Client: An aspartate in a loop of my target, a helix-turn-helix DNA binding domain protein, is surrounded by an antibody Fv's heavy-chain loops.

The target sequence is: MTDDDRAVLDFAELRWNHGGNQADAIRSQFDMSVTRFWQRVNALLDDPEALAYSPQLVNRLRRIRSTRAQRRSRP

The starting Fv is: VH: QVQLVQSGGEVKKPGASVKVSCKASGYTSTDGGLSWVRQAPGQGLEWMGWISLDDGDTNYEQKFQGRVTMTTDTSTGTAYMELRSLTSDDTAVYYCARSPPAPKRRPRHNYLGVWGQGTTVTVSS VL: DIQLTQSPDSLAVSLGERATINCKSSQSLYSDIFGINLLAWYQQKPGQPPKLLIYWASTRASGVPDRFSGSGSGTDFTLTISSLQAEDVAVYYCQQYLNDPWTFGGGTKVDIK

The two are predicted to dock like this:
Amino acid sequence: MTDDDRAVLDFAELRWNHGGNQADAIRSQFDMSVTRFWQRVNALLDDPEALAYSPQLVNRLRRIRSTRAQRRSRP
Amino acid sequence: QVQLVQSGGEVKKPGASVKVSCKASGYTSTDGGLSWVRQAPGQGLEWMGWISLDDGDTNYEQKFQGRVTMTTDTSTGTAYMELRSLTSDDTAVYYCARSPPAPKRRPRHNYLGVWGQGTTVTVSS
Amino acid sequence: DIQLTQSPDSLAVSLGERATINCKSSQSLYSDIFGINLLAWYQQKPGQPPKLLIYWASTRASGVPDRFSGSGSGTDFTLTISSLQAEDVAVYYCQQYLNDPWTFGGGTKVDIK
């Protein structure tokens, strides 16, 4: 897991209540689109080193991802 | 060696549009984005917007919203900025710029380490 | 939007003497995630594009002479040219990249006295 990956997880752990301010910061601080940022986070959820680094965030996001997958597969 | 090469200068009449190209070379990937910055004669630098070279997502400064379109052609490594409904206030040098290549495993931040040579757009009757 | 105010608008400095340029931000540029200030300094000579001098408020870009240094934190930043050379005659800009829209200071013109 890279320093870049750690920075992505640290940023994702911040509790943003306003999507617009988060999007502005993502583009400026990571030089990537909001879509690519969260794709990067989602890929990290499957990495055991990411779980060790940020266990509460990774477990919470894994549960959210699992719930959304179950909803899509039921209908 | 990384560089950004822009299309040549243009003279336009009020009401016309201009499309400036910016070709990136020396980058090993298409990750990251590219900004357009302009400078009117004798004036400072004005950020116009940013485009992701990866997925084409854009963010425009409010002043230009509705008049500017930024696009990218990943097959050629070229970004484009089109500015419509030109007035004399749009006379400026237009720059493309982006962050320098980041070493592997290090964060990329969006400061402007690589600049194109500039494209002069003159809008006159 | 984050506003950047540079001072002075222009200054004249004798060869070999120190030039000092200030940049004040309307809000803090400190990033807790990276532990750094997201401010850059650029040099622009007539007829040329801007050139990056300093990023992270105090880190010199590759190839930039040691006489250029950046300092400050939060809202107050300084670019210092410790011993002005003839080739340093230019306009200098600060820029923040904490949040979109990115903003530049108004510029500071440096001349030889």
């Amino acid at each position: 897991m890279t320093d870049d990956d750690r920075a992505v997880l640290d940023f994702a752990e911040l509790r943003w209540n306003h999507g617009g301010n988060q999007a502005d910061a993502i583009r400026s601080q990571f030089d990537m689109s909001v879509t690519r940022f969260w794709q990067r986070v989602n890929a990290l959820l499957d990495d055991p080193e990411a779980l060790a680094y940020s266990p509460q965030l990774v477990n919470r996001l894994r549960r959210i991802r699992s719930t959304r997958a179950q909803r899509r597969s039921r209908p | 060696q990384v560089q950004l090469v822009q299309s040549g200068g243009e003279v336009k009449k009020p009401g016309a549009s201009v499309k400036v190209s910016c070709k990136a070379s020396g980058y090993t990937s298409t990750d990251g984005g590219l900004s357009w910055v302009r400078q009117a004669p004798g004036q400072g630098l004005e950020w116009m917007g940013w485009i992701s070279l990866d997925d084409g997502d854009t963010n425009y400064e409010q002043k230009f919203q509705g008049r500017v379109t930024m696009t990218t052609d990943t097959s050629t490594g070229t970004a484009y900025m089109e500015l419509r409904s030109l007035t004399s206030d749009d006379t400026a040098v237009y720059y493309c710029a982006r962050s320098p290549p980041a070493p592997k495993r290090r964060p990329r931040h969006n400061y402007l380490g690589v600049w194109g040579q500039g494209t002069t757009v003159t809008v006159s009757s | 939007d984050i506003q950047l105010t540079q001072s002075p608008d222009s200054l004249a400095v004798s060869l070999g003497e120190r030039a000092t340029i200030n940049c004040k931000s309307s809000q803090s540029l400190y990033s807790d995630i990276f532990g750094i200030n997201l401010l850059a300094w650029y040099q622009q000579k007539p007829g040329q594009p801007p050139k990056l001098l300093i990023y992270w408020a105090s880190t010199r870009a590759s190839g930039v002479p040691d006489r250029f240094s950046g300092s400050g934190s939060g809202t107050d930043f300084t670019l210092t040219i410790s011993s002005l050379q003839a080739e340093d005659v230019a306009v200098y800009y600060c820029q923040q990249y904490l949040n979109d829209p990115w903003t530049f200071g108004g510029g500071t013109k440096v001349d030889i006295k």

Consultant: All structures and binding effects here are model predictions, and experiments might show something different. Numbering is sequential along each chain. Antibody residues are marked HC (heavy) or LC (light), and unmarked ones, like that Asp31, are the target's. Each trial modifies, and is compared with, the template: the best design so far.

Client: HC Asn110 hydrogen-bonds to Asp31 and the backbone of Arg27 and Ser28. What does HC Asn110→Asp do?

Consultant: It makes binding far less likely, by the model. No reliable pose emerges, but a negative charge beside Asp31 probably causes repulsion, and aspartate lacks the amide's hydrogen-bond donor.

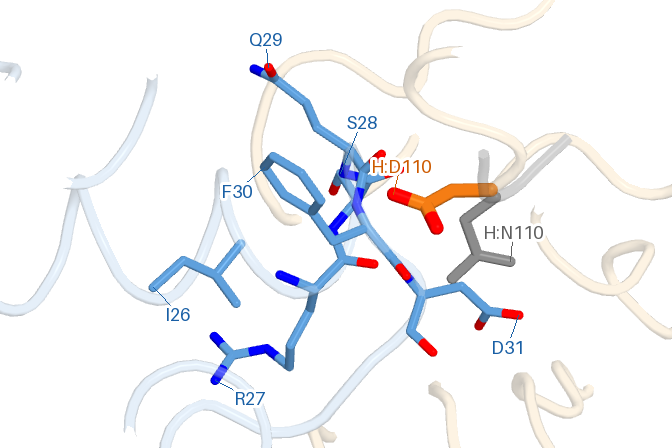
HC Asn110→Asp is overlaid on the template's pose near Arg27, Ser28 and Asp31, with the old side chain gray, the new orange and target residues blue. Throughout, dashed lines are the polar contacts of just the one model drawn; the text goes by what most predictions agree on, which may be fewer bonds.

Client: What about LC Ser31→Tyr with LC Trp102→Asn? The serine grazes Gln29; the tryptophan rests against Ser28 and hydrogen-bonds to it.

Consultant: The pair is predicted to be harmful. Tyrosine still only grazes Gln29, while asparagine keeps the hydrogen bond without the packing. Losing the ring may matter, though neither substitution is isolated.

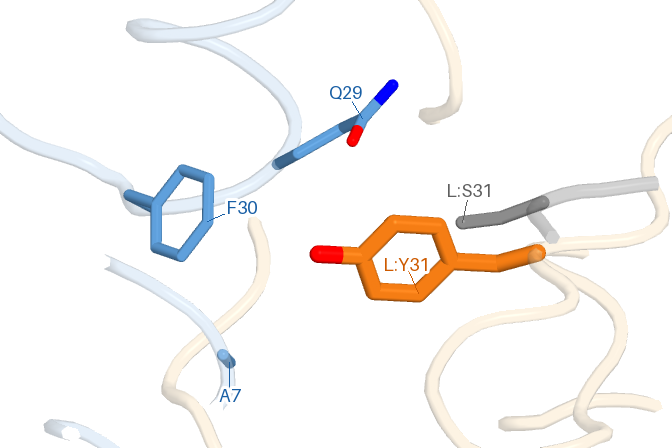
LC Ser31→Tyr is shown with Ala7, Gln29 and Phe30.

Client: Suppose HC Asn110→Asp comes with LC Phe34→Trp, whose original ring touches Ala7 and Phe30?

Consultant: The predicted harm is large, again with no trustworthy pose. The aspartate could account for that alone, so the tryptophan's effect is unknown.

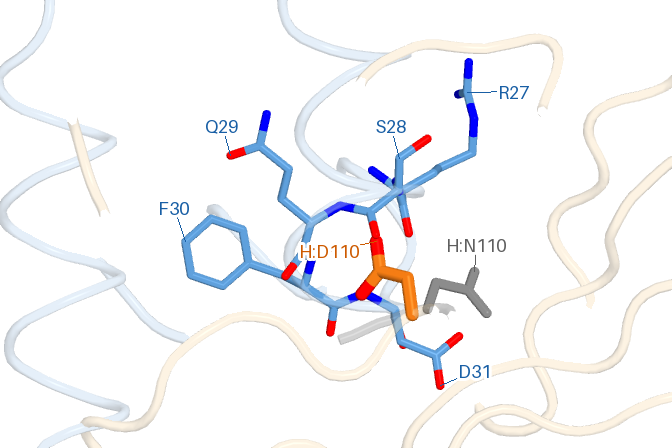
HC Asn110→Asp is superimposed on the template's pose beside Arg27, Ser28 and Asp31.

Client: LC Ile33 touches Ala7, Asp10, Phe11 and Leu14, while LC Asn99 meets Asp24 and hydrogen-bonds to Ala25's backbone. How do LC Ile33→Val and LC Asn99→Ile fare together?

Consultant: This design is more likely to bind, by the model, and becomes the template. Valine keeps most of the same patch, isoleucine lies against Asn21, Asp24 and Ala25, and LC Asp100 gains a backbone hydrogen bond with Asp24. Broader packing along that helix may help, but the credit belongs to the pair.

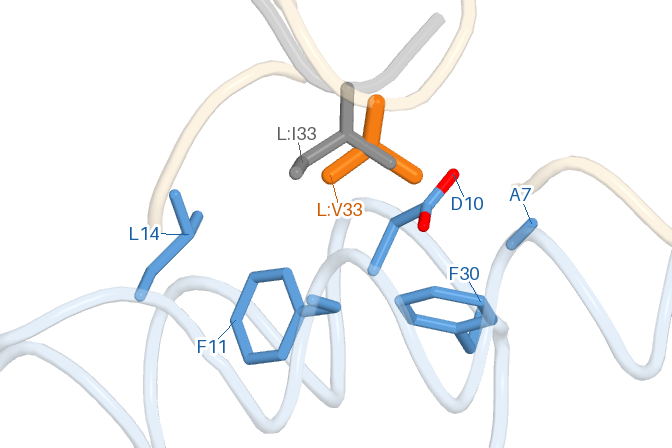
LC Ile33→Val appears with Ala7, Asp10, Phe11 and Leu14.

Client: In CDR-L3, LC Asp100 forms a salt bridge with Arg27 and hydrogen bonds with Ser28 and Asp24's backbone, close to Asp24's charge. What happens with LC Asp100→Met?

Consultant: The substitution is predicted to be helpful and joins the template. Methionine trades those polar contacts for packing against Arg27 and Ser28. HC Asp57 gains contact with Arg27 and Val34's backbone, and HC Asn59 hydrogen-bonds to Asp24. A flexible, nonpolar side chain plausibly covers this surface while avoiding repulsion from Asp24.

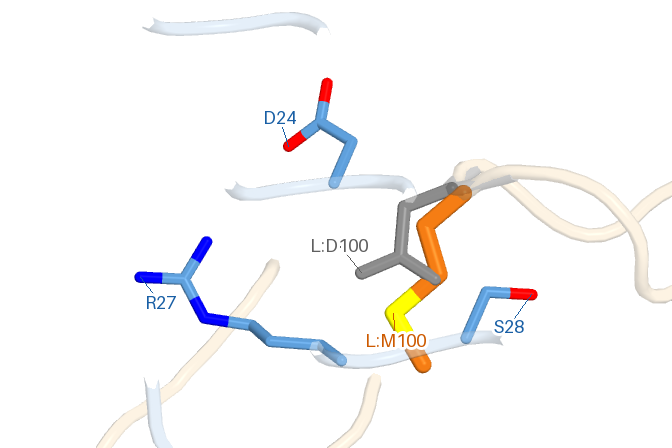
LC Asp100→Met is drawn beside Asp24, Arg27 and Ser28.

Client: The next trial combines HC Asn110→Gln and LC Met100→Ser. Both original residues contact Arg27 and Ser28, and the asparagine also touches Asp31.

Consultant: By the model, binding becomes less likely. Glutamine only skims Ser28 and Asp31, perhaps being too long for the backbone hydrogen bonds. Serine hydrogen-bonds to Asp24 and Ser28 but loses methionine's packing. Either could contribute.

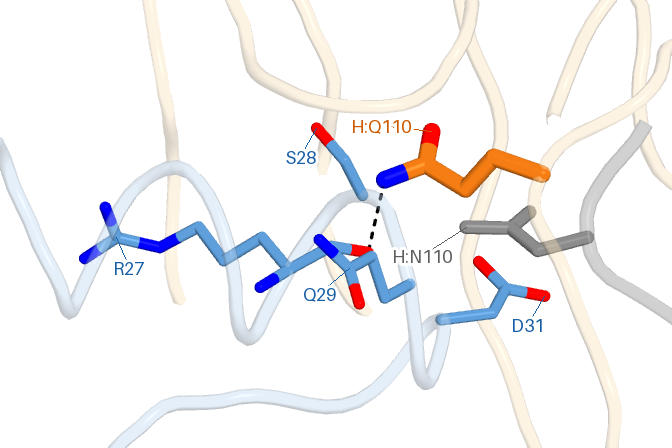
HC Asn110→Gln is shown near Arg27, Ser28 and Asp31.

Client: And LC Met100→Ser alone, at that contact with Arg27 and Ser28?

Consultant: That is also predicted to be harmful, so the previous result cannot be pinned on glutamine. Serine makes the same hydrogen bonds, which apparently do not replace the packing. Methionine thus seems to offer more than the absence of a charge.

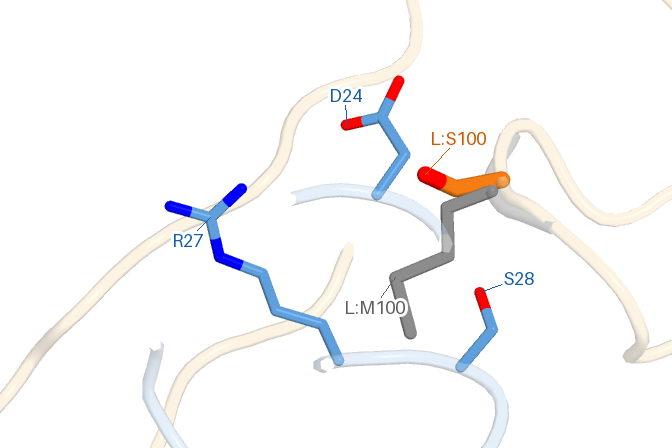
LC Met100→Ser appears beside Asp24, Arg27 and Ser28.

Client: HC Asp57 forms a salt bridge with Arg27 and contacts Ser33 and Val34. HC Arg108 forms one with Asp31, and its backbone hydrogen-bonds to Asp4. What of HC Asp57→Lys plus HC Arg108→Tyr?

Consultant: The model makes this variant less likely to bind. Lysine retains only Ser33, and tyrosine just brushes Gln29 and Phe30. Losing the complementary charges is the likely cause, though their shares cannot be separated.

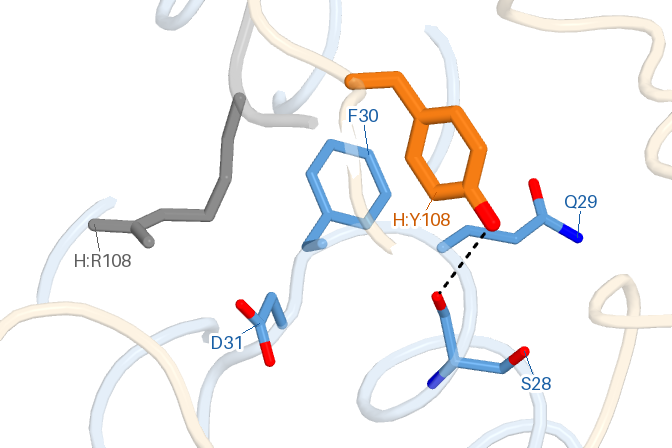
HC Arg108→Tyr is drawn with Gln29, Phe30 and Asp31.

Client: HC Ser99, in CDR-H3, hydrogen-bonds to Asp31. How does HC Ser99→Pro turn out?

Consultant: It is predicted to be harmless, without a gain, so the template stays. Proline hardly reaches Asp31, suggesting that this hydrogen bond is dispensable while other residues hold the aspartate.

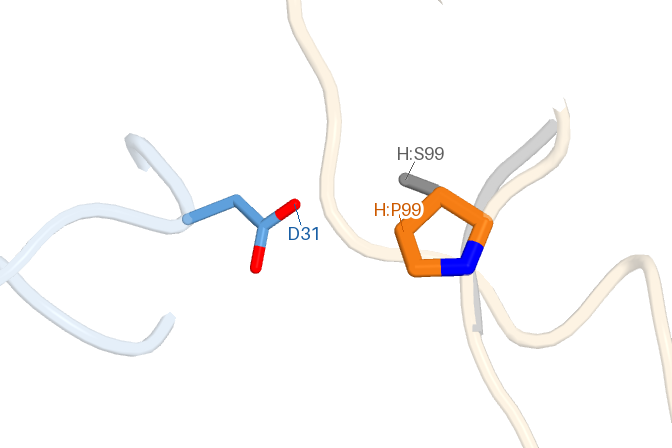
HC Ser99→Pro is shown beside Asp31.

Client: Take HC Gly32→Asp with HC Asn110→Lys. The glycine lightly touches Asp31, while the asparagine contacts it and the backbone of Arg27 and Ser28.

Consultant: Together they are harmful in the prediction. Lysine lies against Gln29, Phe30 and Asp31 without those backbone bonds, and the new aspartate puts a like charge near Asp31. Either could outweigh any attraction lysine brings.

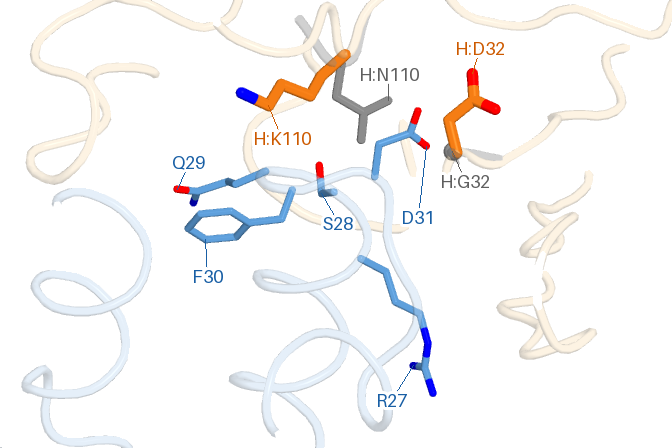
HC Asn110→Lys and HC Gly32→Asp appear with the stretch from Arg27 to Asp31.

Client: What about HC Asp57→Glu, where CDR-H2 meets Arg27, Ser33 and Val34?

Consultant: Binding is about as likely as before, by the model, and the template keeps aspartate. Glutamate preserves the salt bridge, the packing and the hydrogen bond to Val34's backbone, so there seems to be room for either acid.

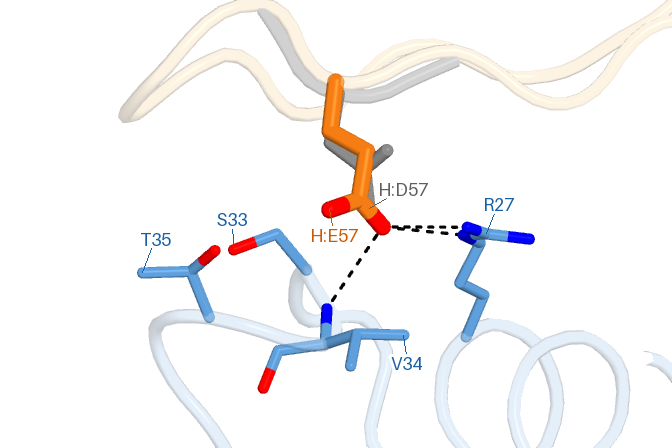
HC Asp57→Glu is drawn near Arg27, Ser33 and Val34.

Client: HC His109 has no lasting contact with the target. What follows from HC His109→Ser?

Consultant: The predicted effect is neutral, and the substitution is not kept. Serine makes no stable contact either, which probably explains it.

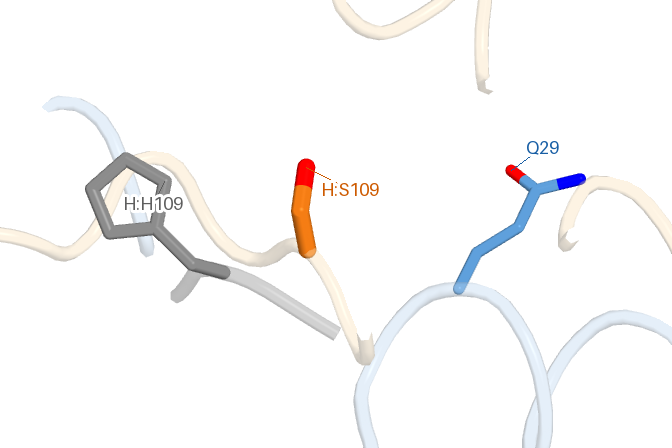
HC His109→Ser is shown with Gln29.

Client: HC Gly33 hydrogen-bonds to Asp31 through its backbone. How does HC Gly33→Leu do alongside HC Asn110→Ser, at the contact with Arg27, Ser28 and Asp31?

Consultant: This design is much less likely to bind, by the model. Serine keeps the backbone bonds but loses Asp31. Leucine keeps its backbone bond and presses against Arg27, Asp31 and Met32, while HC Trp50 loses its hold on Asp31 and Met32. The added bulk may displace that tryptophan, although serine could share the blame.

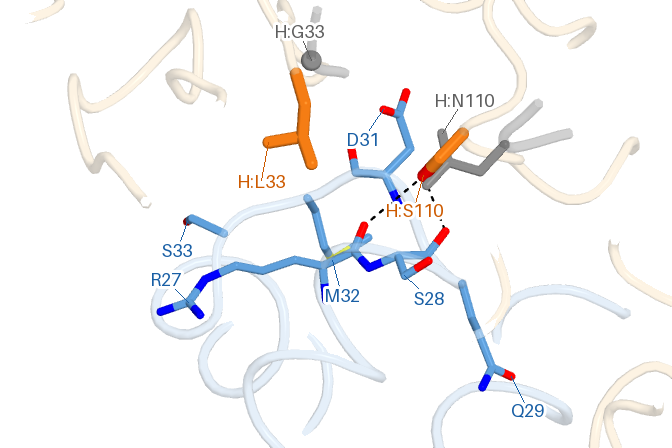
HC Asn110→Ser and HC Gly33→Leu appear near Arg27, Ser28, Asp31 and Met32.

Client: LC Met100 lies against Arg27 and Ser28. What does LC Met100→Arg give?

Consultant: The model predicts harm, so methionine stays. Arginine still touches both, adds Asp24 and hydrogen-bonds to Arg27's backbone. However, HC Asp57 and HC Asn59 lose their hydrogen bonds to Val34 and Asp24, respectively. A larger, positive side chain beside Arg27 may unsettle that network.

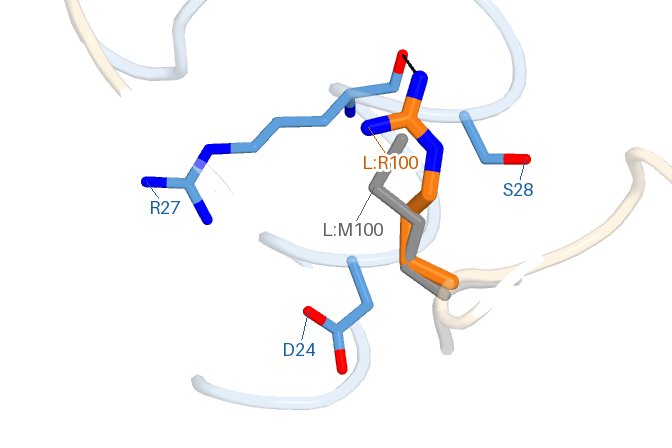
LC Met100→Arg is drawn with Asp24, Arg27 and Ser28.

Client: HC Arg106 and HC Pro107 both make glancing contact with Asp4. How about HC Arg106→Ser with HC Pro107→Ser?

Consultant: They are predicted to be harmless but no help, leaving the template unchanged. HC Ser107 meets Phe30, while HC Arg108 loses its bond to Asp4 and HC Asn110 loses some contact with Arg27 and Ser28. The contacts do not explain why those losses are tolerated.

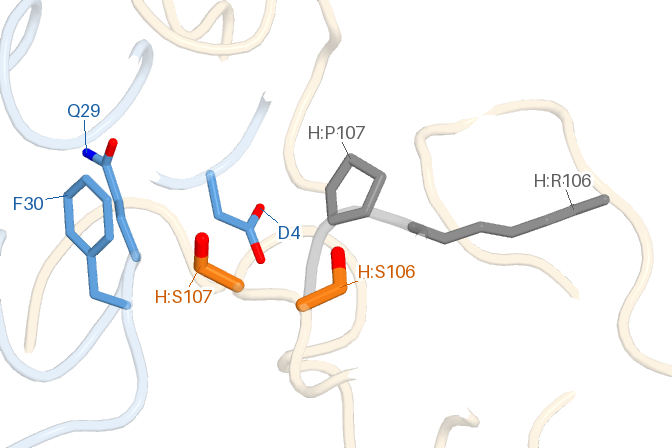
HC Pro107→Ser and HC Arg106→Ser are shown near Asp4, Gln29 and Phe30, with the old binder laid onto the new pose.

Client: Which design is best overall?

Consultant: The one carrying LC Ile33→Val, LC Asn99→Ile and LC Asp100→Met. By the model, it is more likely to bind than the starting Fv, and its interface is confidently predicted.

Its sequence is: VH: QVQLVQSGGEVKKPGASVKVSCKASGYTSTDGGLSWVRQAPGQGLEWMGWISLDDGDTNYEQKFQGRVTMTTDTSTGTAYMELRSLTSDDTAVYYCARSPPAPKRRPRHNYLGVWGQGTTVTVSS VL: DIQLTQSPDSLAVSLGERATINCKSSQSLYSDVFGINLLAWYQQKPGQPPKLLIYWASTRASGVPDRFSGSGSGTDFTLTISSLQAEDVAVYYCQQYLIMPWTFGGGTKVDIK

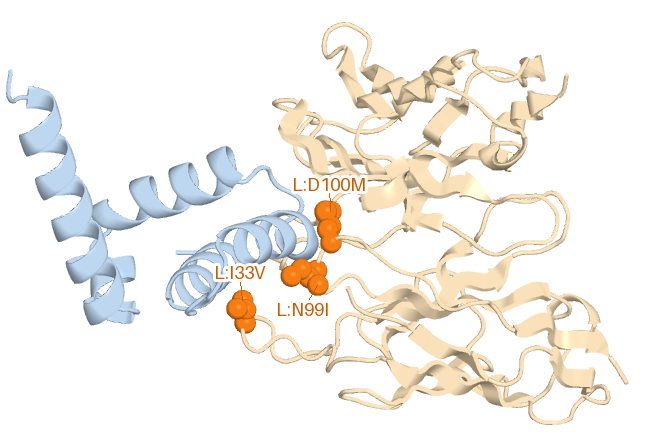
The whole final complex shows the target in pale blue, the binder in pale orange and the side chains that differ from the start as orange spheres.

Client: So what does this target want from a binder?

Consultant: Around Asp31, the predictions favor a compact, neutral amide at HC Asn110, supported by the ring of HC Trp50 and probably by a tiny HC Gly33 and a positive HC Arg108. Arg27 accepts either acid at HC position 57, and HC Asp54 pairs with Arg36, though no trial tests that contact.

Along the helix from Asn21 to Ser28, they favor nonpolar packing: most clearly LC Met100, along with LC Trp102 and LC Ile99, whose benefit is seen only together with LC Val33. HC positions 99, 106, 107 and 109 tolerate the substitutions tried.

The predictions argue against serine or charged residues at LC position 100 and, less certainly, bulk at HC position 33 or giving up the salt bridges to Arg27 and Asp31. Above all, they disfavor an aspartate at HC position 110, beside the negative charge of Asp31.